# Reshaping a minibinder against a protein adenylyltransferase

The starting design was a helical minibinder of 83 residues, set against a protein adenylyltransferase, of which the sequence here may be a single domain.

Target sequence: MESKEEIICALKQQMPYLHQKYGVDKLALFGSFAKGNASRESDVDLVVEFNKTPGLRFMELAQHIEKTLGKKVDLLTPEGVRHIRVPKSRENIKKQMQYV

Starting design: DNPYDFDFKGIEDISLEEQIRVARRALKGDSAAFRLAMAIAVYYTAKMNGMSPEDLAEEIKESKLPEEMFRKLIRFHLKRLLR

A model of the two together, with the target as the first chain:
């Protein structure tokens, strides 16, 4: 799984399952894959919006997506983005977000 | 000793640099660093999910979350710190 388009396509096909199993309402790609400068070793960075507080399903979701994509995954929620201390980093993530 | 009995007192006073250092040591197998890195990672994971740290800690205790999953939490937190 090598490109932004391939990642988005794979995740889009999974969205009904992610919604049903993990309560995912929205999923957006950001980071190096969204910017188009990822290497083969780059993590897939995602913002995930759940329909209710996920608890530990956050970790189960991360593992599921890693198996689906064959890449390490890092997840944030919108609350997690708000907690990033550097305002420029928060702004950059919001600009980079590409919804699945 | 109960590995699920987290003490969150003072975690917000730990500097960004020290949080990074502790997480890296924990992931390299430093067991003293691992205990602190777990508490830090649980605390901030809860905040980022809109939960209280105590609520997430209770879920972890009830699920008996294995050590490998704590390593993932620490790795996620380390990645966020490096942003």
């Amino acid at each position: 799984m090598e490109s932004k388009e391939e990642i988005i396509c794979a995740l889009k096909q999974q969205m009904p399952y992610l919604h049903q199993k993990y309560g995912v309402d929205k999923l957006a790609l950001f980071g190096s894959f969204a910017k188009g400068n990822a290497s083969r070793e780059s993590d897939v960075d995602l913002v995930v919006e759940f329909n209710k507080t996920p608890g530990l399903r956050f970790m189960e979701l991360a593992q599921h997506i890693e198996k689906t994509l064959g890449k390490k995954v890092d997840l944030l929620t919108p609350e997690g983005v708000r907690h990033i201390r550097v305002p420029k980093s928060r702004e950059n993530i919001k600009k980079q977000m590409q919804y699945v | 000793d109960n590995p699920y009995d987290f003490d969150f007192k003072g975690i917000e006073d730990i500097s960004l640099e020290e949080q990074i250092r502790v997480a890296r040591r924990a992931l390299k197998g430093d067991s003293a660093a691992f205990r602190l890195a777990m508490a830090i990672a649980v605390y901030y994971t809860a905040k980022m999910n809109g939960m209280s740290p105590e609520d997430l800690a209770e879920e972890i205790k009830e699920s008996k979350l294995p050590e490998e999953m704590f390593r993932k939490l620490i790795r996620f937190h380390l990645k966020r710190l490096l942003r």

The binder's fourth helix lay across a target helix, with binder M69, K72, L73 and F76 around target M59. Further along, binder K79 and R83 reached an acidic patch made of target D43, D45 and D74. The third helix covered target G55 and L56, and the end of the second met target P54, T77 and G80.

No experiment stands behind these structures or binding outcomes; all are predictions. Each new design was built from and compared with the working design, the best one up to that point.

## 1. Positions 16 and 83

Replacing L with Y at position 16 and R with S at position 83 was predicted to diminish binding. Binder L16 had only grazed target R85, whereas R83 had rested against target F30 and formed salt bridges with D45 and D74. Serine has neither the reach nor the charge for that role. However, the new complex could not be modelled reliably, and either replacement may have contributed. Both were discarded.

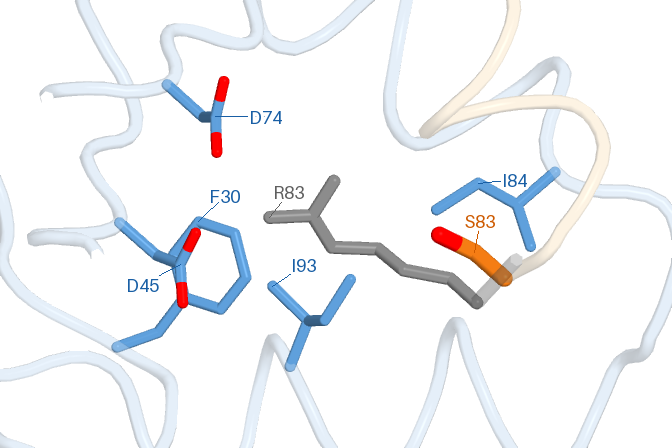
R (gray) to S (orange) at position 83, with target residues including F30, D45 and D74 in blue. These views use one predicted model apiece and draw its polar contacts as dashes; the text follows the consensus of the predictions, so the two can differ.

## 2. Positions 79 and 83

K to H at position 79 with R to Y at position 83 had a strongly negative predicted effect. Binder K79 had paired with target D43 and D45, beside the salt bridges of binder R83. No dependable placement emerged for this design, and it was dropped. Histidine is mostly neutral and tyrosine uncharged, so the acidic patch probably lacked partners.

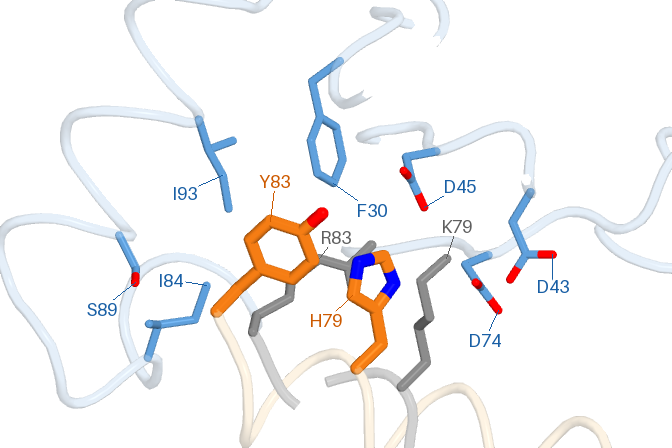
K to H at position 79 and R to Y at position 83, near target F30, D43, D45 and D74.

## 3. Positions 48 and 65

With M to E at position 48 and L to M at position 65, predicted binding stayed about level. Binder M48 had touched target G80 and made a backbone hydrogen bond to T77; the glutamate leaned on target H83 instead. Position 65 loosened its contact with target L56, while binder L16 and R83 settled against target R85 and I84, respectively. These shifts may have cancelled out, and the working design was unchanged.

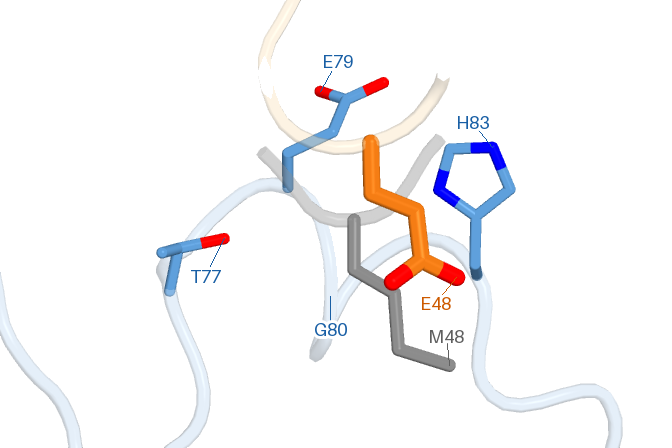
M to E at position 48, beside target T77, E79, G80 and H83.

## 4. Positions 47 and 76

The modelled interface deteriorated sharply after K to S at position 47 and F to P at position 76. Binder K47 had only skimmed target E79 and H83, but F76 had nestled among target F58, M59, A62 and D74. Proline lacks a backbone amide hydrogen and tends to break helices, so it plausibly disturbed the fourth helix as well as removing the ring. The binder could not be placed with confidence, and neither replacement was kept.

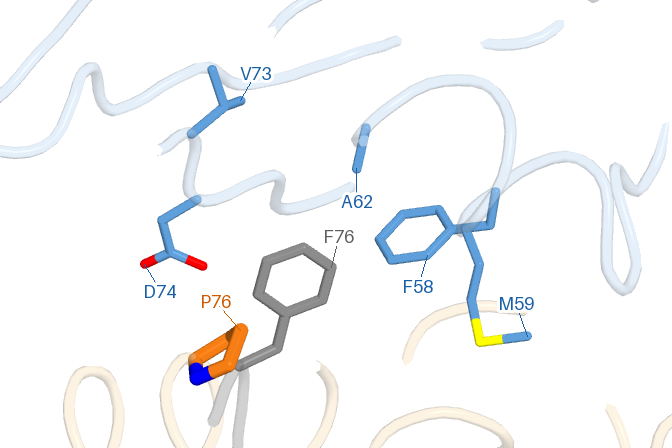
F to P at position 76, among target F58, M59, A62 and D74.

## 5. Positions 59 and 80

E to D at position 59 and R to E at position 80 were predicted to diminish binding greatly. Binder E59 had hydrogen-bonded to the backbone of target L56, and binder R80 had lain against target L76. Aspartate may have been too short for that bond, and glutamate may have been repelled by the acidic patch, but there was no trustworthy structure in which to check. The pair was set aside.

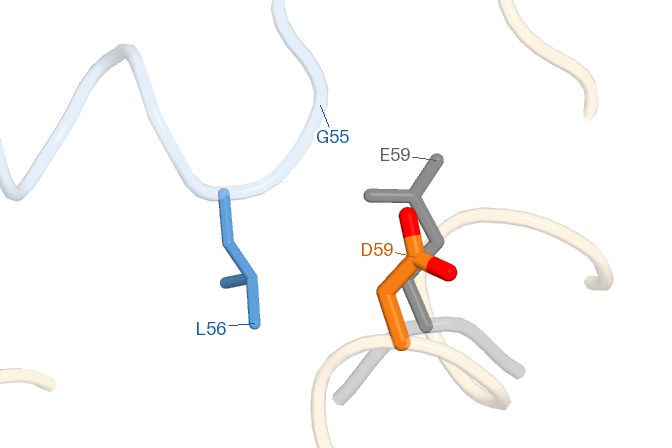
E to D at position 59, next to target G55 and L56.

## 6. Positions 35 and 36

R to K at position 35 with L to R at position 36 made little predicted difference. Neither position, both in the second helix, held a lasting contact with the target before or after. New contacts elsewhere, including a salt bridge from binder R75 to target D43, brought no evident benefit, and the working design stood.

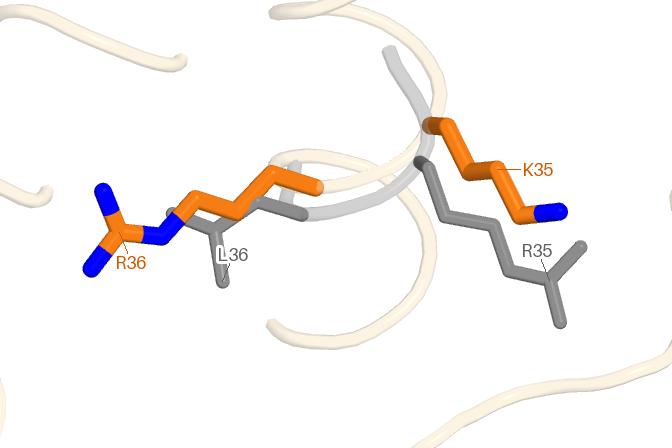
R to K at position 35 and L to R at position 36, with no target residue near enough to draw.

## 7. Positions 37 and 79

The predicted effect of A to G at position 37 and K to R at position 79 was neutral. Position 37 stayed out of the interface. The arginine preserved the lysine's salt bridges to target D43 and D45 and also reached D74, while binder I60 lost touch with target L56. Either positive side chain seemed acceptable at position 79, though the pair was not adopted.

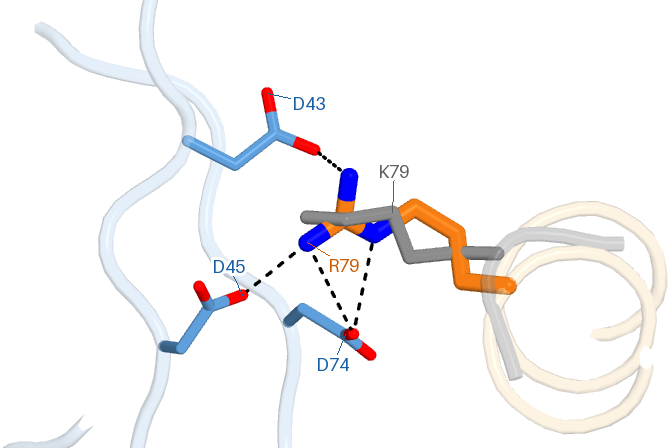
K to R at position 79, facing target D43, D45 and D74.

## 8. Positions 48 and 76

M to E at position 48 with F to M at position 76 was predicted to boost binding. This time binder E48 retained the contacts with target T77 and G80. Binder M76 sat mainly against target F58, a narrower footprint than the ring's. Nearby, binder K72 settled against target A62 and E66, and binder R75 paired with target D43.

A flexible methionine may have let the helix seat more comfortably. The neutral result with E48 in design 3 also pointed toward M76, although neither replacement was tried alone. Both entered the working design.

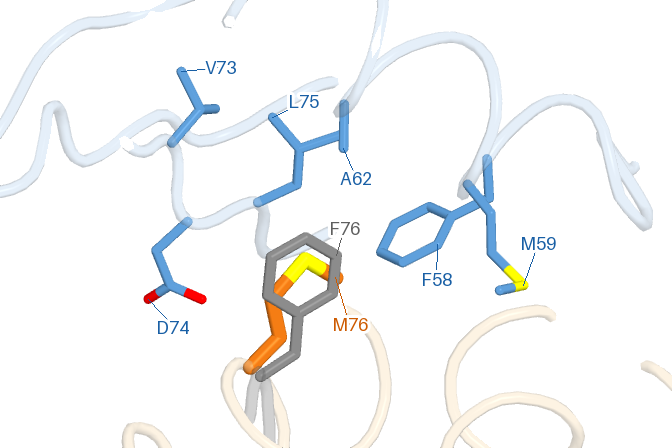
F to M at position 76, with target F58, M59, A62 and D74.

## 9. Positions 80 and 83

After R to N at position 80 and R to F at position 83, the modelled interface deteriorated severely. Binder R80 had touched target L76, while R83 had combined contact with target F30 and I84 with salt bridges to D45 and D74. Phenylalanine offers nonpolar surface but no charge, which may be partly why no reliable binding arrangement emerged. Neither replacement survived.

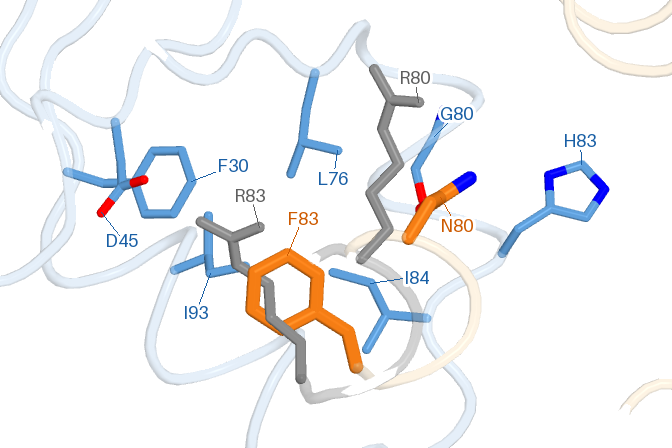
R to N at position 80 and R to F at position 83, near target F30, D45, L76 and I84.

## 10. Positions 16 and 56

The modelled interface improved with L to V at position 16 and L to F at position 56. Valine met target R85 just as leucine had. At binder position 56, leucine had contacted only the target's own L56, whereas phenylalanine also covered target G55. Glycine leaves its backbone exposed to a flat ring, a plausible source of the gain. Although binder R75 lost its salt bridge to target D43, both replacements were carried forward.

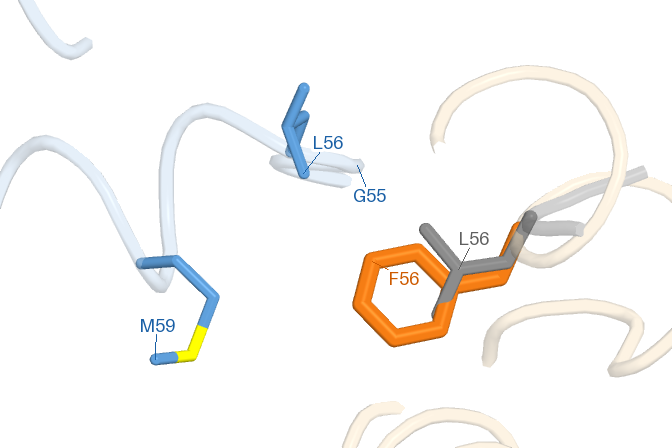
L to F at binder position 56, against target G55, L56 and M59.

## 11. Positions 49 and 68

N to L at position 49 and E to D at position 68 had a strongly positive predicted effect. In the working design, binder N49 had touched target F58 and hydrogen-bonded to T77. Leucine gave up that bond, fitted against target P54 and F58, and made a backbone hydrogen bond to T53. Its neighbor, binder E48, gained contact with target T77 and E79.

Position 68 went from no stable contact to merely brushing target Q63. The likelier explanation was therefore a nonpolar side chain suiting the proline and phenylalanine rings, though the pair was never separated. Both joined the working design.

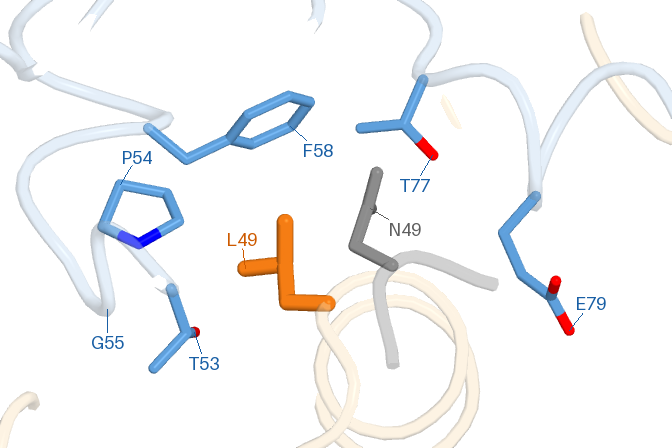
N to L at position 49, beside target T53, P54, F58 and T77.

## 12. Positions 28 and 63

Predicted binding hardly moved with K to A at position 28 and S to K at position 63. Position 28 did not engage the target in either form. Binder S63 had just reached target L56; lysine lay against it and formed a salt bridge with target E60. Such pairs often gain little when they must compete with water, which may have applied here. The working design stayed as it was.

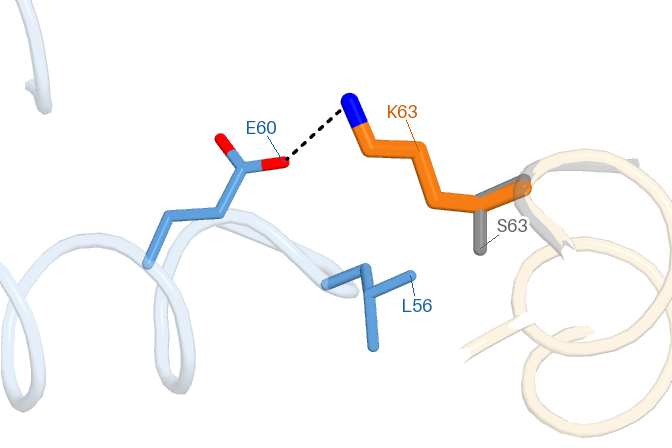
S to K at position 63, near target L56 and E60.

## 13. Positions 56 and 72

F to T at position 56 with K to A at position 72 was predicted to diminish binding steeply. Threonine left target G55 uncovered and scarcely met target L56. Alanine lost the lysine's contact with target M59, its salt bridge to E66 and its hydrogen bond to the V73 backbone. Binder M76 also came away from target F58. Shrinking both side chains probably removed too much contact surface, and the design was rejected.

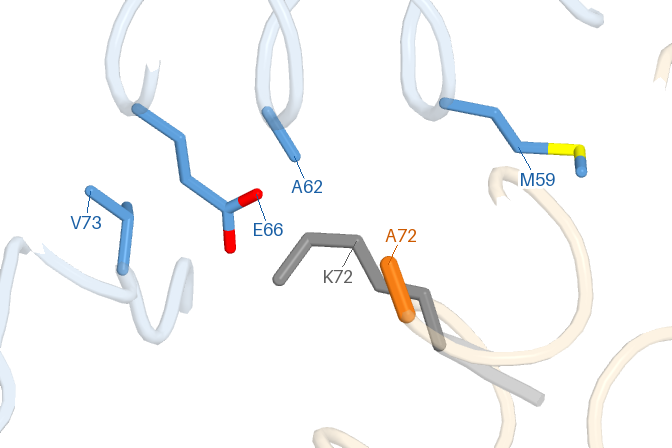
K to A at position 72, opposite target M59, A62, E66 and V73.

## 14. Positions 59 and 72

For E to F at position 59 and K to H at position 72, the predicted effect was very negative. Phenylalanine touched target G55 but could not reproduce the glutamate's hydrogen bond to the target L56 backbone. Histidine kept much of the lysine's footprint, with a hydrogen bond to target E66 in place of the salt bridge. Binder L49 also lost its bond to target T53. Poorer anchoring around that target loop may have mattered most, and both replacements were dropped.

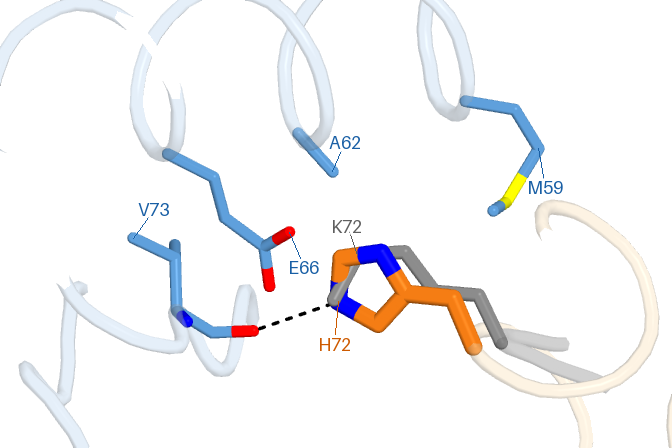
K to H at position 72, with target M59, A62, E66 and V73.

## 15. Positions 12 and 72

E to D at position 12 and K to L at position 72 left predicted binding much the same. Position 12 remained uninvolved. Leucine surrendered the polar bonds to target E66 and V73 but rested on A62 and Q63, while binder F56 and L65 closed in on target M59. Nonpolar contact apparently compensated, suggesting that position 72 did not require a charge. The working design kept E12 and K72.

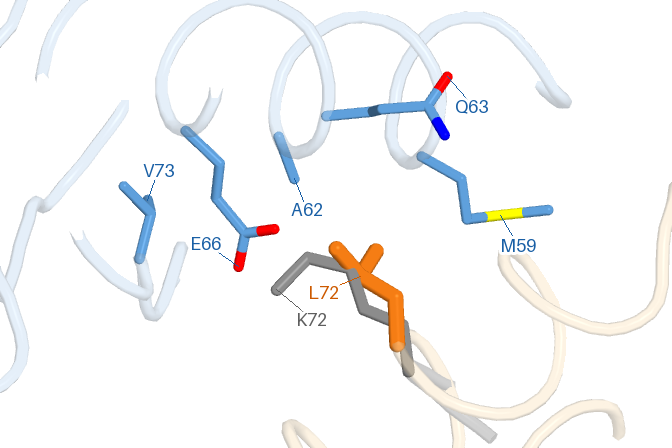
K to L at position 72, beside target M59, A62, Q63 and E66.

## 16. Positions 72 and 83

With K to R at position 72 and R to D at position 83, the modelled interface deteriorated greatly. Binder R72 still touched target M59 and paired with E66, though it lost the bond to V73. Binder D83 retained only a backbone hydrogen bond to target S89, losing F30, I84, D45 and D74. A negative charge beside the acidic patch was the more probable cause, in line with the other designs lacking R83. Neither replacement was retained.

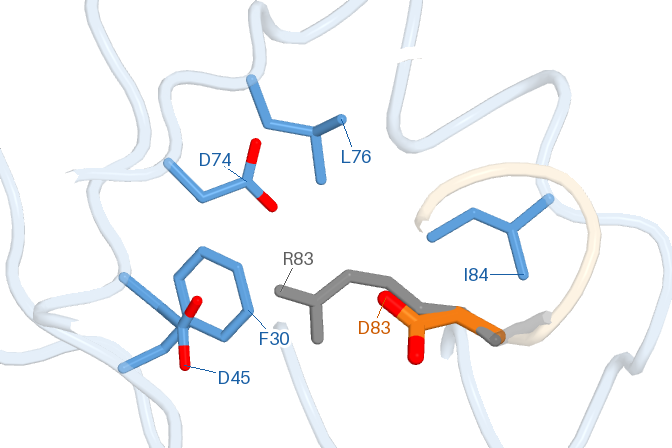
R to D at position 83, near target F30, D45, D74 and I84.

## 17. Positions 16 and 31

V to I at position 16 with S to V at position 31 had no appreciable predicted effect. Isoleucine leaned on target R85 as valine had, and position 31 made no persistent contact either way. The larger side chains seemed to add nothing and were not taken up.

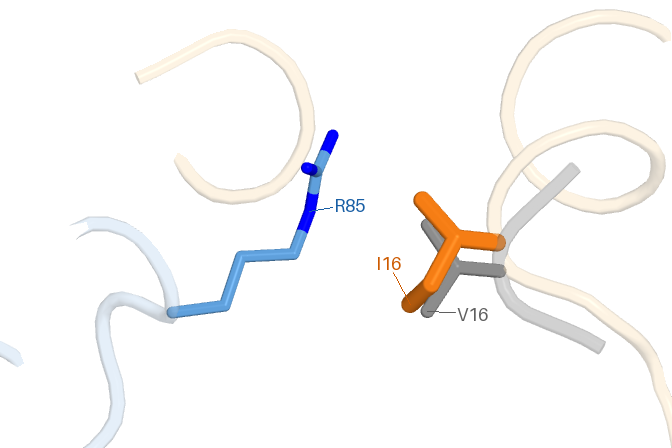
V to I at position 16, next to target R85.

## The final design

Design 11 was the best overall, with a confidently modelled interface and far better predicted binding than the start. It carried V16, E48, L49, F56, D68 and M76.

Final sequence: DNPYDFDFKGIEDISVEEQIRVARRALKGDSAAFRLAMAIAVYYTAKELGMSPEDFAEEIKESKLPEDMFRKLIRMHLKRLLR

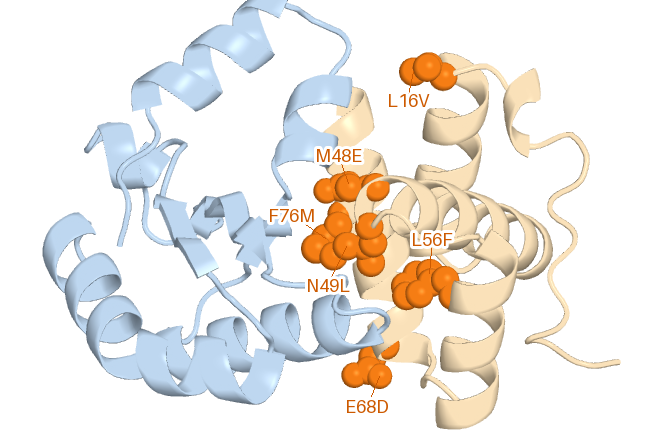
The whole final complex, with the target pale blue, the binder pale orange and side chains that differ from the start as orange spheres.

## What this target wanted from a binder

The predictions favored long, positive side chains facing target D43, D45 and D74: arginine at binder position 83, and lysine or arginine at 79. Binder R80 also paired with target D74 in the final model.

Across target P54, G55, L56, F58 and M59, they favored nonpolar cover, with leucine at binder position 49, phenylalanine at 56 and methionine at 76. Glutamates at binder positions 48 and 59 supplied hydrogen bonds to the target backbone at T77 and L56. Binder position 72 accepted lysine or leucine, and replacements away from the interface appeared to matter little.

Because replacements came in pairs, these individual preferences remained inferences. The predictions argued against removing or reversing the positive charges at binder positions 79, 80 and 83, putting proline in the fourth helix, replacing binder E59, or shrinking positions 56 and 72 together.